# Heavy- and light-chain substitutions against a Bartonella ornithine carbamoyltransferase

The target is ornithine carbamoyltransferase from Bartonella, possibly one domain of it.

Target sequence: MQLGYSETIADTARVLSRFVDIVILRTTKHQRMLELAQYAQIPVINALTDDTHPCQILADILTYEEHRGPITGKILAWLGDGNNVLHSLIEAAALFGFHLHVATPKGSEPQEQFLHWARERGAYLTLTHKSSKSSSRC

Starting antibody, heavy and light variable domains, each chain numbered sequentially: VH: EVQLQQFGAELVKPGASVKISCKASGYTFTDYYMDWVKQSHGKSLEWIGDIDPGNGETVYNQKFKGKATLTVDKSSSTAYMELRSLTSEDTAIYYCARNIHMSFDHWGQGTSVTVSS VL: DIVMTQSPSSLSVSAGEKVTMSCKSSQSLVLFFFPFPYVAWYQQKPGQPPKLLISGFLRRQSGVPDRFTGSGSGTDFTLTISSVQAEDLAVYYCQNLDVDNTTFGAGTKLELK

Co-folded model of the target and the binder:
Amino acid sequence: MQLGYSETIADTARVLSRFVDIVILRTTKHQRMLELAQYAQIPVINALTDDTHPCQILADILTYEEHRGPITGKILAWLGDGNNVLHSLIEAAALFGFHLHVATPKGSEPQEQFLHWARERGAYLTLTHKSSKSSSRC
Amino acid sequence: EVQLQQFGAELVKPGASVKISCKASGYTFTDYYMDWVKQSHGKSLEWIGDIDPGNGETVYNQKFKGKATLTVDKSSSTAYMELRSLTSEDTAIYYCARNIHMSFDHWGQGTSVTVSS
Amino acid sequence: DIVMTQSPSSLSVSAGEKVTMSCKSSQSLVLFFFPFPYVAWYQQKPGQPPKLLISGFLRRQSGVPDRFTGSGSGTDFTLTISSVQAEDLAVYYCQNLDVDNTTFGAGTKLELK
């Protein structure tokens, strides 16, 4: 399933900006990332593939806190395939106290050991699957 | 501490307009949308609309287009709602509320508007 | 407009009892690539403004007792109070979180026997 659909990229950005504080997007579709970031009123971070180091997420969190205040209690959304960066973000949710909403395709879910570890420490994690057949007009 | 200060009562005549205020404190005024909600006596809540204090952009419930006008004064951290062409159906309590992720986490105490001849 | 239908309109219970109340939306509350439960719950006591209990994503607000729990998805949402206390006597409202036209249910009044 692709992020957005025609004029819905601007609608997607507007809606995401009202529901979450940061979007972390794993996509090879650079133009769509630029369009989402153009319309979003919240940070949109590209977490493309294994080139993104887990330390980069920690740096992004620190940068957010320097400019936007504490991340505790904020809502972060991860969109895309799970990887080691997502696992680091799950651990950070427990350590920094933010809510992490994770949307992955089926078969790309985060590993249970990281979910278990974080939930035992009070992390607020919401997991969903992106449907490849989902209609975008709701 | 987040506070939204509203004044308690306005008595107005039919056909007139009223402008009610909501002064915000304890947070950065321009970081959050401000919403307005109507509650008629003994009734549920009706959303009127919201405003982005950073740029003044508004979204209105269709029912209130032409009835309500939302504005802000950034220098005083105050949101305003003007209701025009008042009728008895406009008699209600009007709340301002701070919007966080479309939920309203802080509310003013409300301004009671009574429309009577 | 999305209509939010709350039931029952009133409940009378003894202290310590478990209470559930229903909120049904006329359309599925789903963002087109996030199937979120887009319902918030408020408590309103006489003479006071509403107070947010459960925000979107079924998150309990800070300072709200653990006995308050939101659940549901799609069109069917539930607020549960696991052991009612005297201070819980209020009217409870649900809200859909439509960014263009949020609407509220008519409320459920909770009374103590």

Every structure and every binding outcome below is a computed prediction; none of it comes from a laboratory measurement.

## Light-chain CDR-L1 and CDR-L2

The first step makes two light-chain substitutions, p.Phe32Tyr in CDR-L1 + p.Arg60Ile in CDR-L2. Predicted binding is essentially unchanged, so the starting design remains the current lead. Light Phe32 rests against target Thr12, on a helix. Tyr32 keeps that contact, reaches Leu3 and Glu7, and adds a hydrogen bond to Glu7. Position 60 has no steady target contact before or after. The contacts do not show why the added hydrogen bond brings no predicted gain.

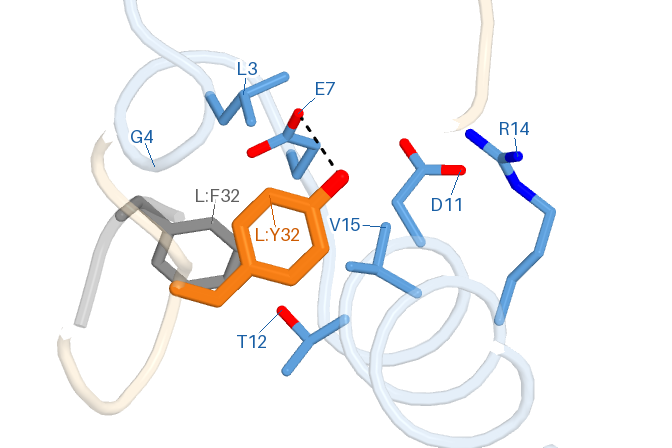
Light p.Phe32Tyr, old side chain gray and new one orange, near target Leu3, Glu7 and Thr12 in blue. Each close-up shows one of several predicted models, with close polar atoms joined by dashes; the description keeps to bonds found in a majority of the models.

The next step joins heavy p.Tyr33Arg in CDR-H1 + light p.Phe33Tyr in CDR-L1 + light p.Phe57Thr + light p.Arg59His, both in CDR-L2. Computed binding again stays level, and the lead stands. The antibody shifts on the target. Heavy Arg33 still touches target Arg18, though both are positively charged. Light residue 33 moves from Thr12 to Lys130, and His59 keeps Arg59's contacts with His99 and Tyr124. Thr57 loses Phe57's contacts with Phe19, Ile75, His99 and His101, probably because its side chain is much smaller. The shifted pose may hide what each substitution costs or gains.

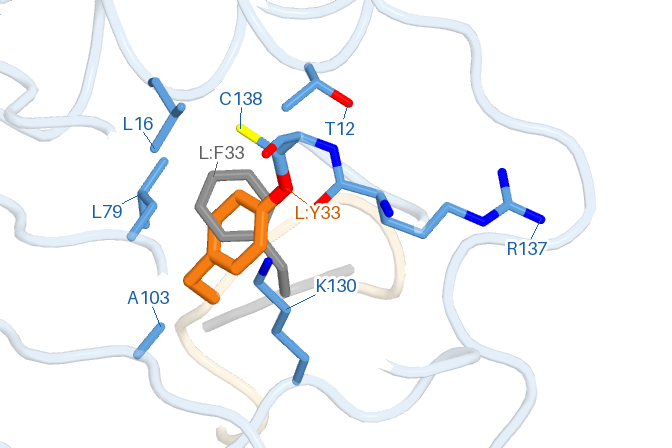
Light p.Phe33Tyr, with the old binder laid onto the new pose, near target Thr12, Leu16 and Lys130.

Four light-chain substitutions follow: p.Phe32Gln + p.Tyr38Ser in CDR-L1, p.Phe57Tyr in CDR-L2 and p.Leu97Tyr in CDR-L3. The combination is predicted to bind much worse, and the lead is kept. In the lead, Tyr38, Phe57 and Leu97 all touch target Phe19, while Phe32 touches Thr12. The model does not settle on a placement for the variant, so its new contacts cannot be read. One plausible factor is that polar Gln32 and small, polar Ser38 suit these greasy contacts poorly, but the four changes cannot be separated.

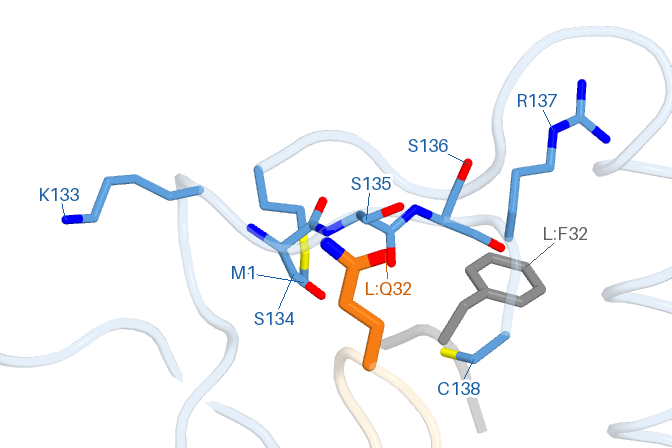
Light p.Phe32Gln, with the variant laid onto the earlier design's pose, near target Met1, Lys133 and Arg137.

The next step stays in CDR-L1, with light p.Phe32Asn + p.Pro35Met + p.Phe36Asn. It scores far below the current lead, which is retained. Before the change, Phe32 meets Thr12, Pro35 meets Thr128 and Phe36 meets His101, the last two on target strands. The variant has no dependable modelled pose. Replacing two aromatic rings with polar amides probably weakens the packing, though Met35 may contribute too.

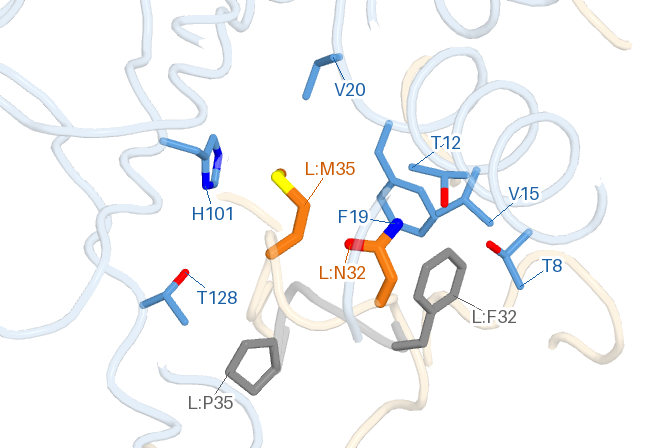
Light p.Phe32Asn + p.Pro35Met near target Thr12, His101 and Thr128.

Light p.Phe33Pro in CDR-L1 + light p.Phe57Val in CDR-L2 come next. Predicted binding is sharply reduced, and the lead does not change. Phe33 had touched Thr12; Phe57 had covered Phe19, Ile75, His99 and His101. The new arrangement is too uncertain to describe. Valine is smaller than phenylalanine and has no ring, so it may cover less of this surface, but proline's rigidity at position 33 could matter as well.

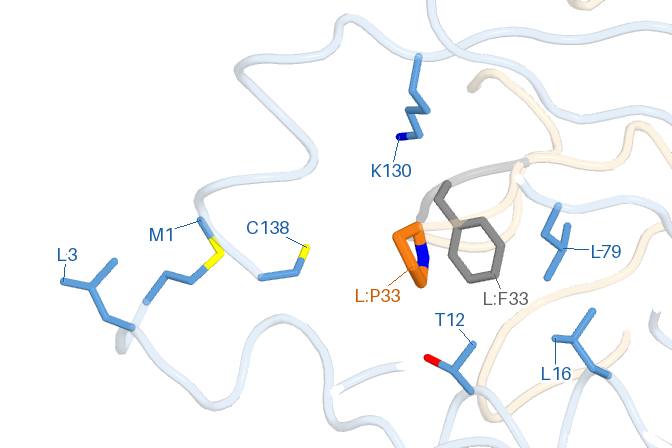
Light p.Phe33Pro near target Thr12, Leu16 and Lys130.

Another CDR-L1 set is light p.Val30Ile + p.Phe34Leu + p.Pro35Val + p.Phe36Met. Computed binding goes down plainly, leaving the starting design in the lead. Val30 had no steady contact. Phe34 had packed against Leu16, Leu79, His101 and Ala103, with Pro35 on Thr128 and Phe36 on His101. All four new side chains are hydrophobic, so loss of greasy character alone does not explain the drop; losing two aromatic rings may. The variant's own contacts are not reliably modelled.

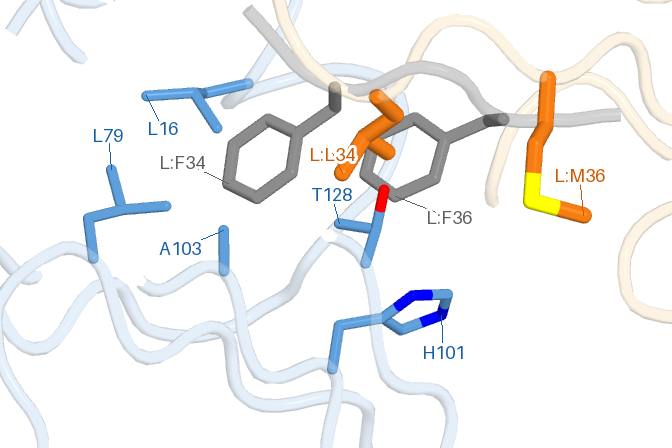
Light p.Phe34Leu + p.Phe36Met near target Leu79, His101 and Ala103.

## The tip of CDR-L1

This step combines light p.Val30Tyr + p.Phe33Gly + p.Pro35Glu. Predicted binding is improved, and this variant becomes the current lead. Tyr30 now packs on target Tyr5 and Ser131, and its backbone hydrogen-bonds with the backbone of Gly4. Gly33 gives up Phe33's contact with Thr12 for a backbone pairing with Ser131. Glu35 bonds through its own backbone to Thr128 and His129, so its charge is not what makes those bonds. The pose shifts, and Phe34 loses Leu16 and His101. The added backbone bonds may account for the gain, which belongs to the set as a whole.

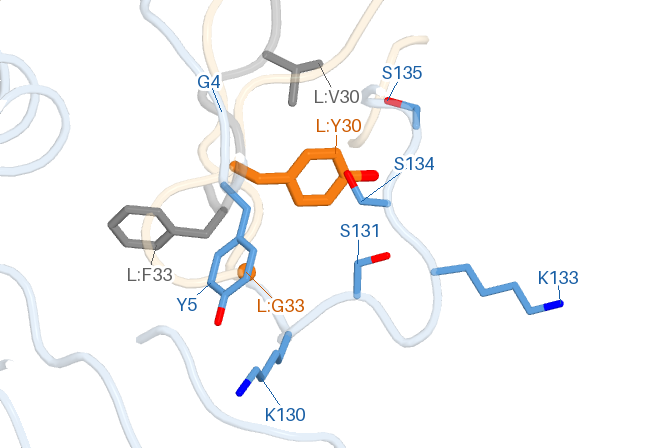
Light p.Phe33Gly + p.Val30Tyr near target Gly4, Tyr5 and Ser131.

## Around target Arg18 and the helix

Heavy p.Tyr33Ile in CDR-H1 + heavy p.Asp50Ser in CDR-H2 are joined by light p.Leu29Ile in CDR-L1 + light p.Asp98Leu in CDR-L3. The result is predicted to bind worse, so the new lead is carried forward intact. Heavy Ile33 still touches Arg18, but Ser50 loses Asp50's salt bridge to it. Light residues 29 and 98 both move to Tyr5, leaving Leu3, and residue 29 also leaves Phe19. Serine has no charge to offer Arg18, a likely part of the drop. Elsewhere, Glu35 loses its backbone pairing with His129.

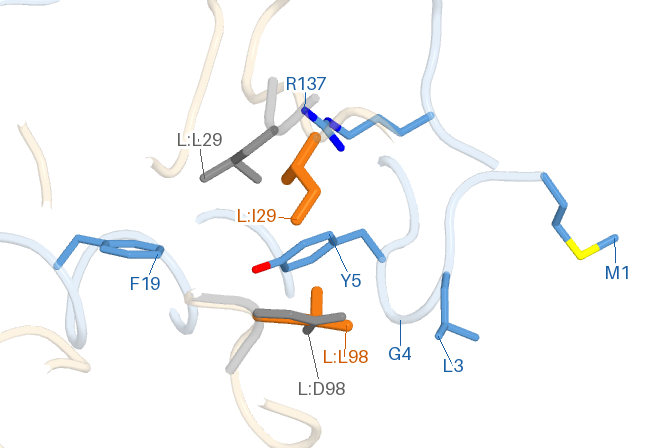
Light p.Leu29Ile + p.Asp98Leu near target Leu3, Tyr5 and Phe19.

Next are heavy p.Tyr33Arg in CDR-H1 + light p.Arg60Tyr in CDR-L2. Computed binding is about the same, and the lead is not replaced. As before, heavy Arg33 lies against target Arg18 despite the matching charge. Light Arg60 had only grazed Tyr124, and Tyr60 makes no steady contact. Heavy Asp50 is still present, and its negative charge may soften the clash of two arginines. Light Phe34 also trades Leu79 for His129.

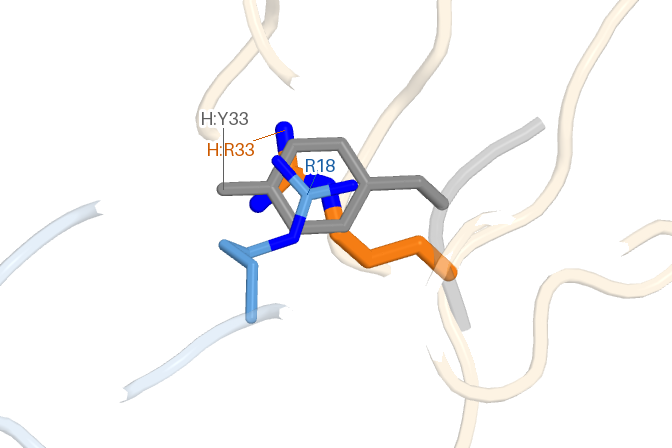
Heavy p.Tyr33Arg near target Arg18.

The following step changes heavy p.Asp50Leu in CDR-H2 + light p.Arg60Lys in CDR-L2 + light p.Val99Thr in CDR-L3. It scores far below the lead, which is kept. In the lead, Asp50 forms a salt bridge with Arg18, and Val99 packs on Val15, Arg18 and Phe19. Leucine cannot form that salt bridge, which probably hurts, and threonine is more polar than valine. The variant's pose is unreliable, so neither share can be assigned.

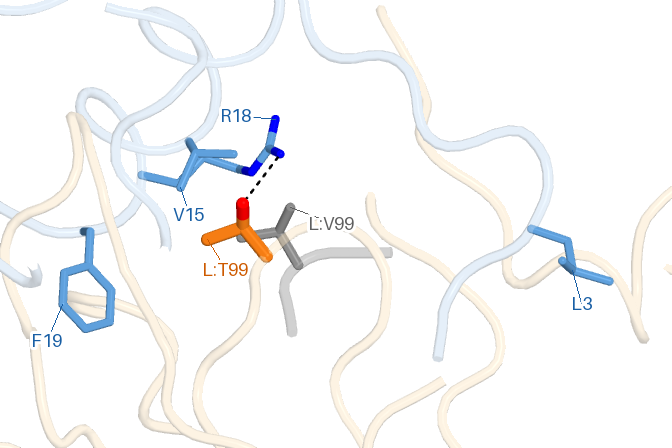
Light p.Val99Thr near target Val15, Arg18 and Phe19.

Heavy p.Tyr33Phe in CDR-H1 + light p.Phe34Leu in CDR-L1 make up the next step. Predicted binding is reduced, and the lead holds. Heavy Phe33 keeps its contact with Arg18. Light Leu34 keeps Ala103 and Lys130 but loses Leu79, Thr104 and Pro105, perhaps because it lacks the broad ring of phenylalanine. Glu35 also loses its backbone pairing with His129, Phe36 leaves Leu79 and Pro37 leaves His101.

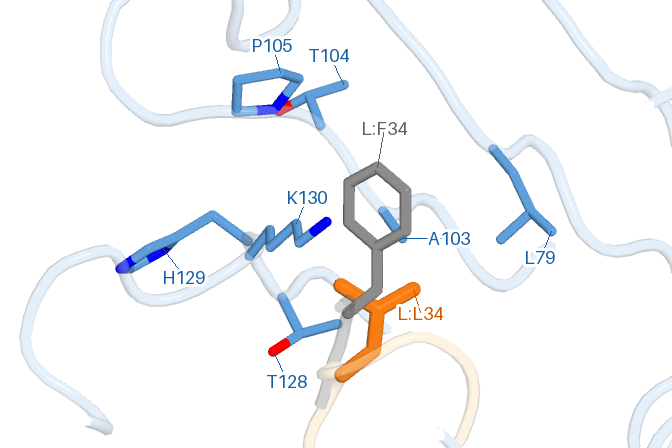
Light p.Phe34Leu near target Leu79, Ala103 and Lys130.

## CDR-L1 against the target strands

Light p.Phe32Leu + p.Phe34Tyr are tried together in CDR-L1. This pair is predicted to bind better and becomes the current lead. Leu32 keeps Thr12 but drops Leu36. Tyr34 holds Leu79, Ala103, Thr104 and Lys130, and swaps Pro105 for Gly80. Phe36 additionally reaches Phe19 and Ala77, while Leu29 loses Phe19 and Phe57 loses Val20. Tyrosine keeps an aromatic ring and adds a polar hydroxyl, which may suit this mixed surface; the pair shares the credit.

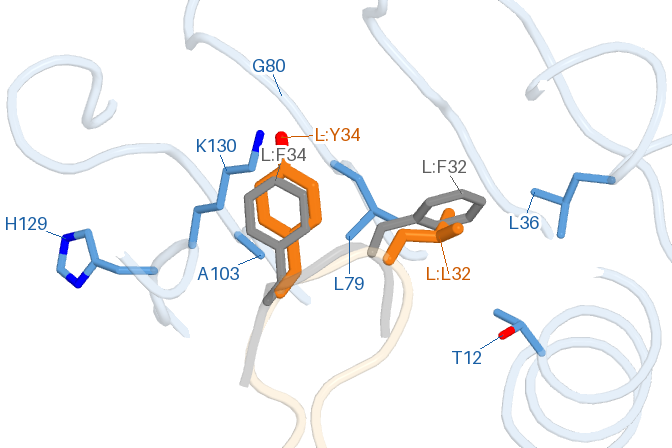
Light p.Phe34Tyr + p.Phe32Leu near target Thr12, Leu79, Ala103 and Lys130.

Heavy p.Tyr33Ala in CDR-H1 now accompanies light p.Glu35Trp in CDR-L1 + light p.Leu97Phe in CDR-L3. Computed binding falls heavily, and the lead is unchanged. Heavy Ala33 is too small to keep Tyr33's contact with Arg18, a probable contributor. Light Trp35 packs on Thr128 and keeps the backbone bond there, but loses those to His101 and His129. Phe97 still meets Phe19, so that contact does not explain the fall.

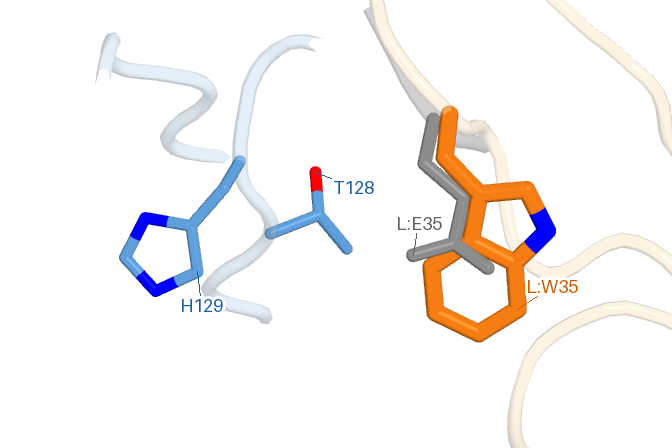
Light p.Glu35Trp near target Thr128 and His129.

The next combination is heavy p.His101Asn in CDR-H3 + light p.Tyr34Phe + light p.Phe36Leu in CDR-L1. It is predicted to bind far worse, so the lead remains. Heavy His101 had packed on Phe19, Asp21 and Ile75 and hydrogen-bonded to Asp21. Light Phe36 had packed on Phe19, Ala77, Leu79 and His101. Losing the rings at heavy 101 and light 36 may weaken this packing, but the modelled pose is too uncertain to show how.

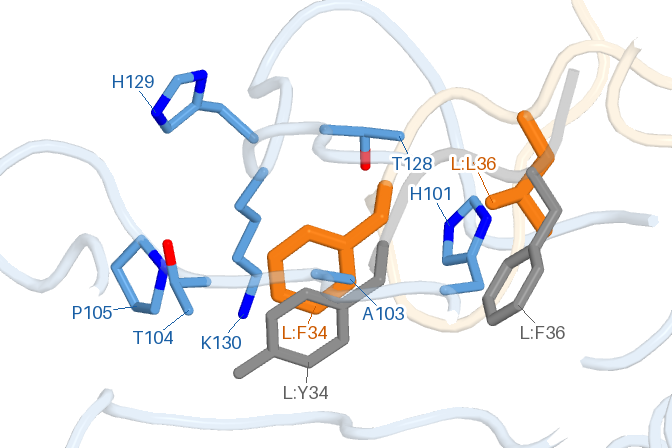
Light p.Tyr34Phe + p.Phe36Leu near target His101, Ala103 and Lys130.

## CDR-H3 and the light-chain edge

Heavy p.Asn55Lys in CDR-H2 + heavy p.His101Tyr in CDR-H3 are combined with light p.Glu35Gln in CDR-L1 + light p.Leu58Phe in CDR-L2. Predicted binding drops by a large margin, and the lead stays. The pose shifts. Heavy Tyr101 keeps Phe19 and gains Arg14, Val15 and Arg18, but loses Ile75 and both its packing and its hydrogen bond with Asp21. Tyrosine's greater bulk may displace the loop. Light Gln35 loses its backbone bond to His101, and Phe58 exchanges a backbone bond to Tyr124 for packing.

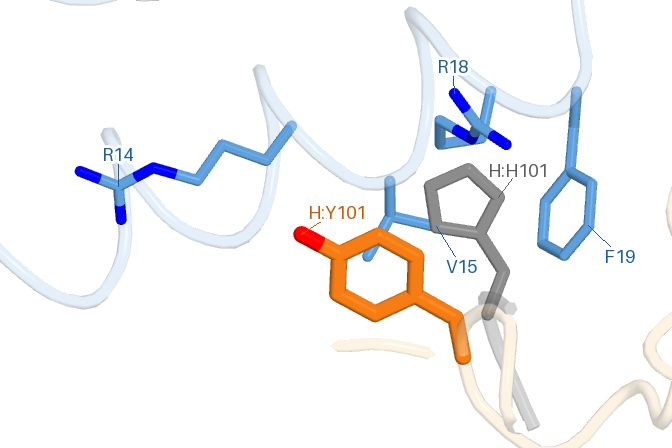
Heavy p.His101Tyr, with the old binder laid onto the new pose, near target Arg14, Arg18 and Phe19.

Light p.Leu29Arg + p.Tyr38Leu in CDR-L1 are joined by light p.Arg59Ile in CDR-L2 + light p.Asp100Glu in CDR-L3. Predicted binding is improved, and the variant takes the lead. Ile59 keeps Tyr124 and adds Ile75 and His99, perhaps because an uncharged, greasy side chain suits them. Leu38 retains Phe19, Arg29 only skims it, and Glu100 has no steady contact. Leu32 also gains Leu16 and Leu36, while heavy Met102 leaves Arg18. The four changes share the credit.

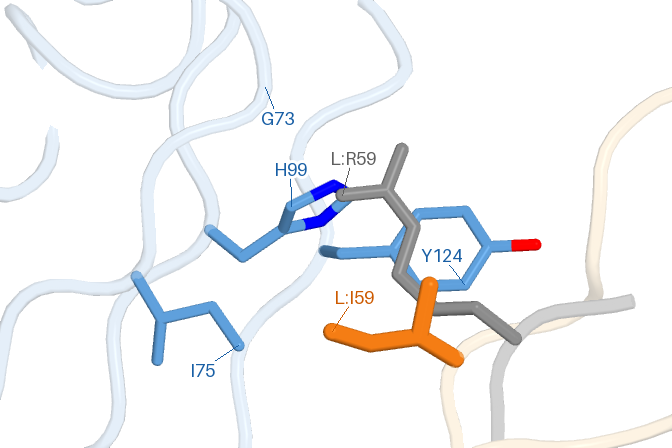
Light p.Arg59Ile near target Ile75, His99 and Tyr124.

## The resulting antibody

That variant is the overall best, predicted to bind far better than the starting design. Its heavy chain is unchanged; every retained substitution is in the light chain.

Final antibody, heavy and light variable domains: VH: EVQLQQFGAELVKPGASVKISCKASGYTFTDYYMDWVKQSHGKSLEWIGDIDPGNGETVYNQKFKGKATLTVDKSSSTAYMELRSLTSEDTAIYYCARNIHMSFDHWGQGTSVTVSS VL: DIVMTQSPSSLSVSAGEKVTMSCKSSQSRYLLGYEFPLVAWYQQKPGQPPKLLISGFLIRQSGVPDRFTGSGSGTDFTLTISSVQAEDLAVYYCQNLDVENTTFGAGTKLELK

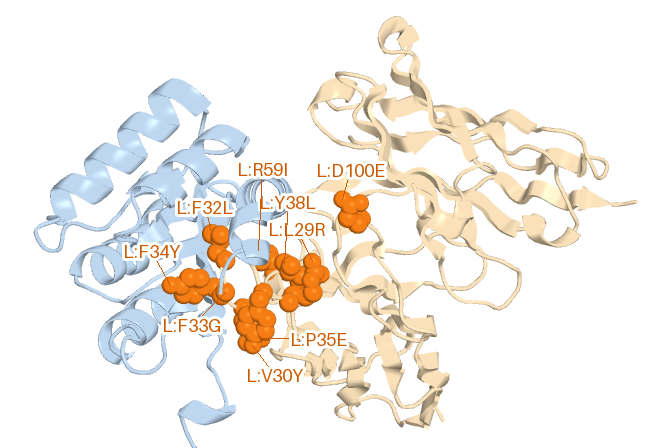
The whole final complex, target pale blue and binder pale orange, with side chains that differ from the start as orange spheres.

## What this target wants from a binder

The predictions favor a negative charge at heavy 50, facing target Arg18: both uncharged replacements of Asp50 came in losing combinations. At heavy 33, arginine is tolerated, but no replacement raises predicted binding, and alanine loses the contact. Heavy His101 is best kept, since asparagine and tyrosine both accompanied large drops.

Light CDR-L1 carries much of the interface. Position 34 favors an aromatic ring over leucine, with tyrosine in the best design. Phe36 is also best left aromatic. Position 32 tolerates tyrosine and does well as leucine, whereas asparagine and glutamine came with heavy losses. Tyr30, Gly33 and Glu35 improved the prediction together. Glu35's backbone bonds to the target strands look worth preserving, and both later replacements of it sat in much weaker variants.

Around target Phe19, the predictions favor keeping light Leu97 and Val99, with leucine acceptable at 38. At light 59, isoleucine fits beside Ile75, His99 and Tyr124. Phe57 is the safer choice, although threonine was neutral in a shifted pose.

What to avoid is polar or undersized side chains in the greasy contacts, and loss of the charge facing Arg18. Most of these lessons come from combined substitutions, so single changes would be needed to confirm them.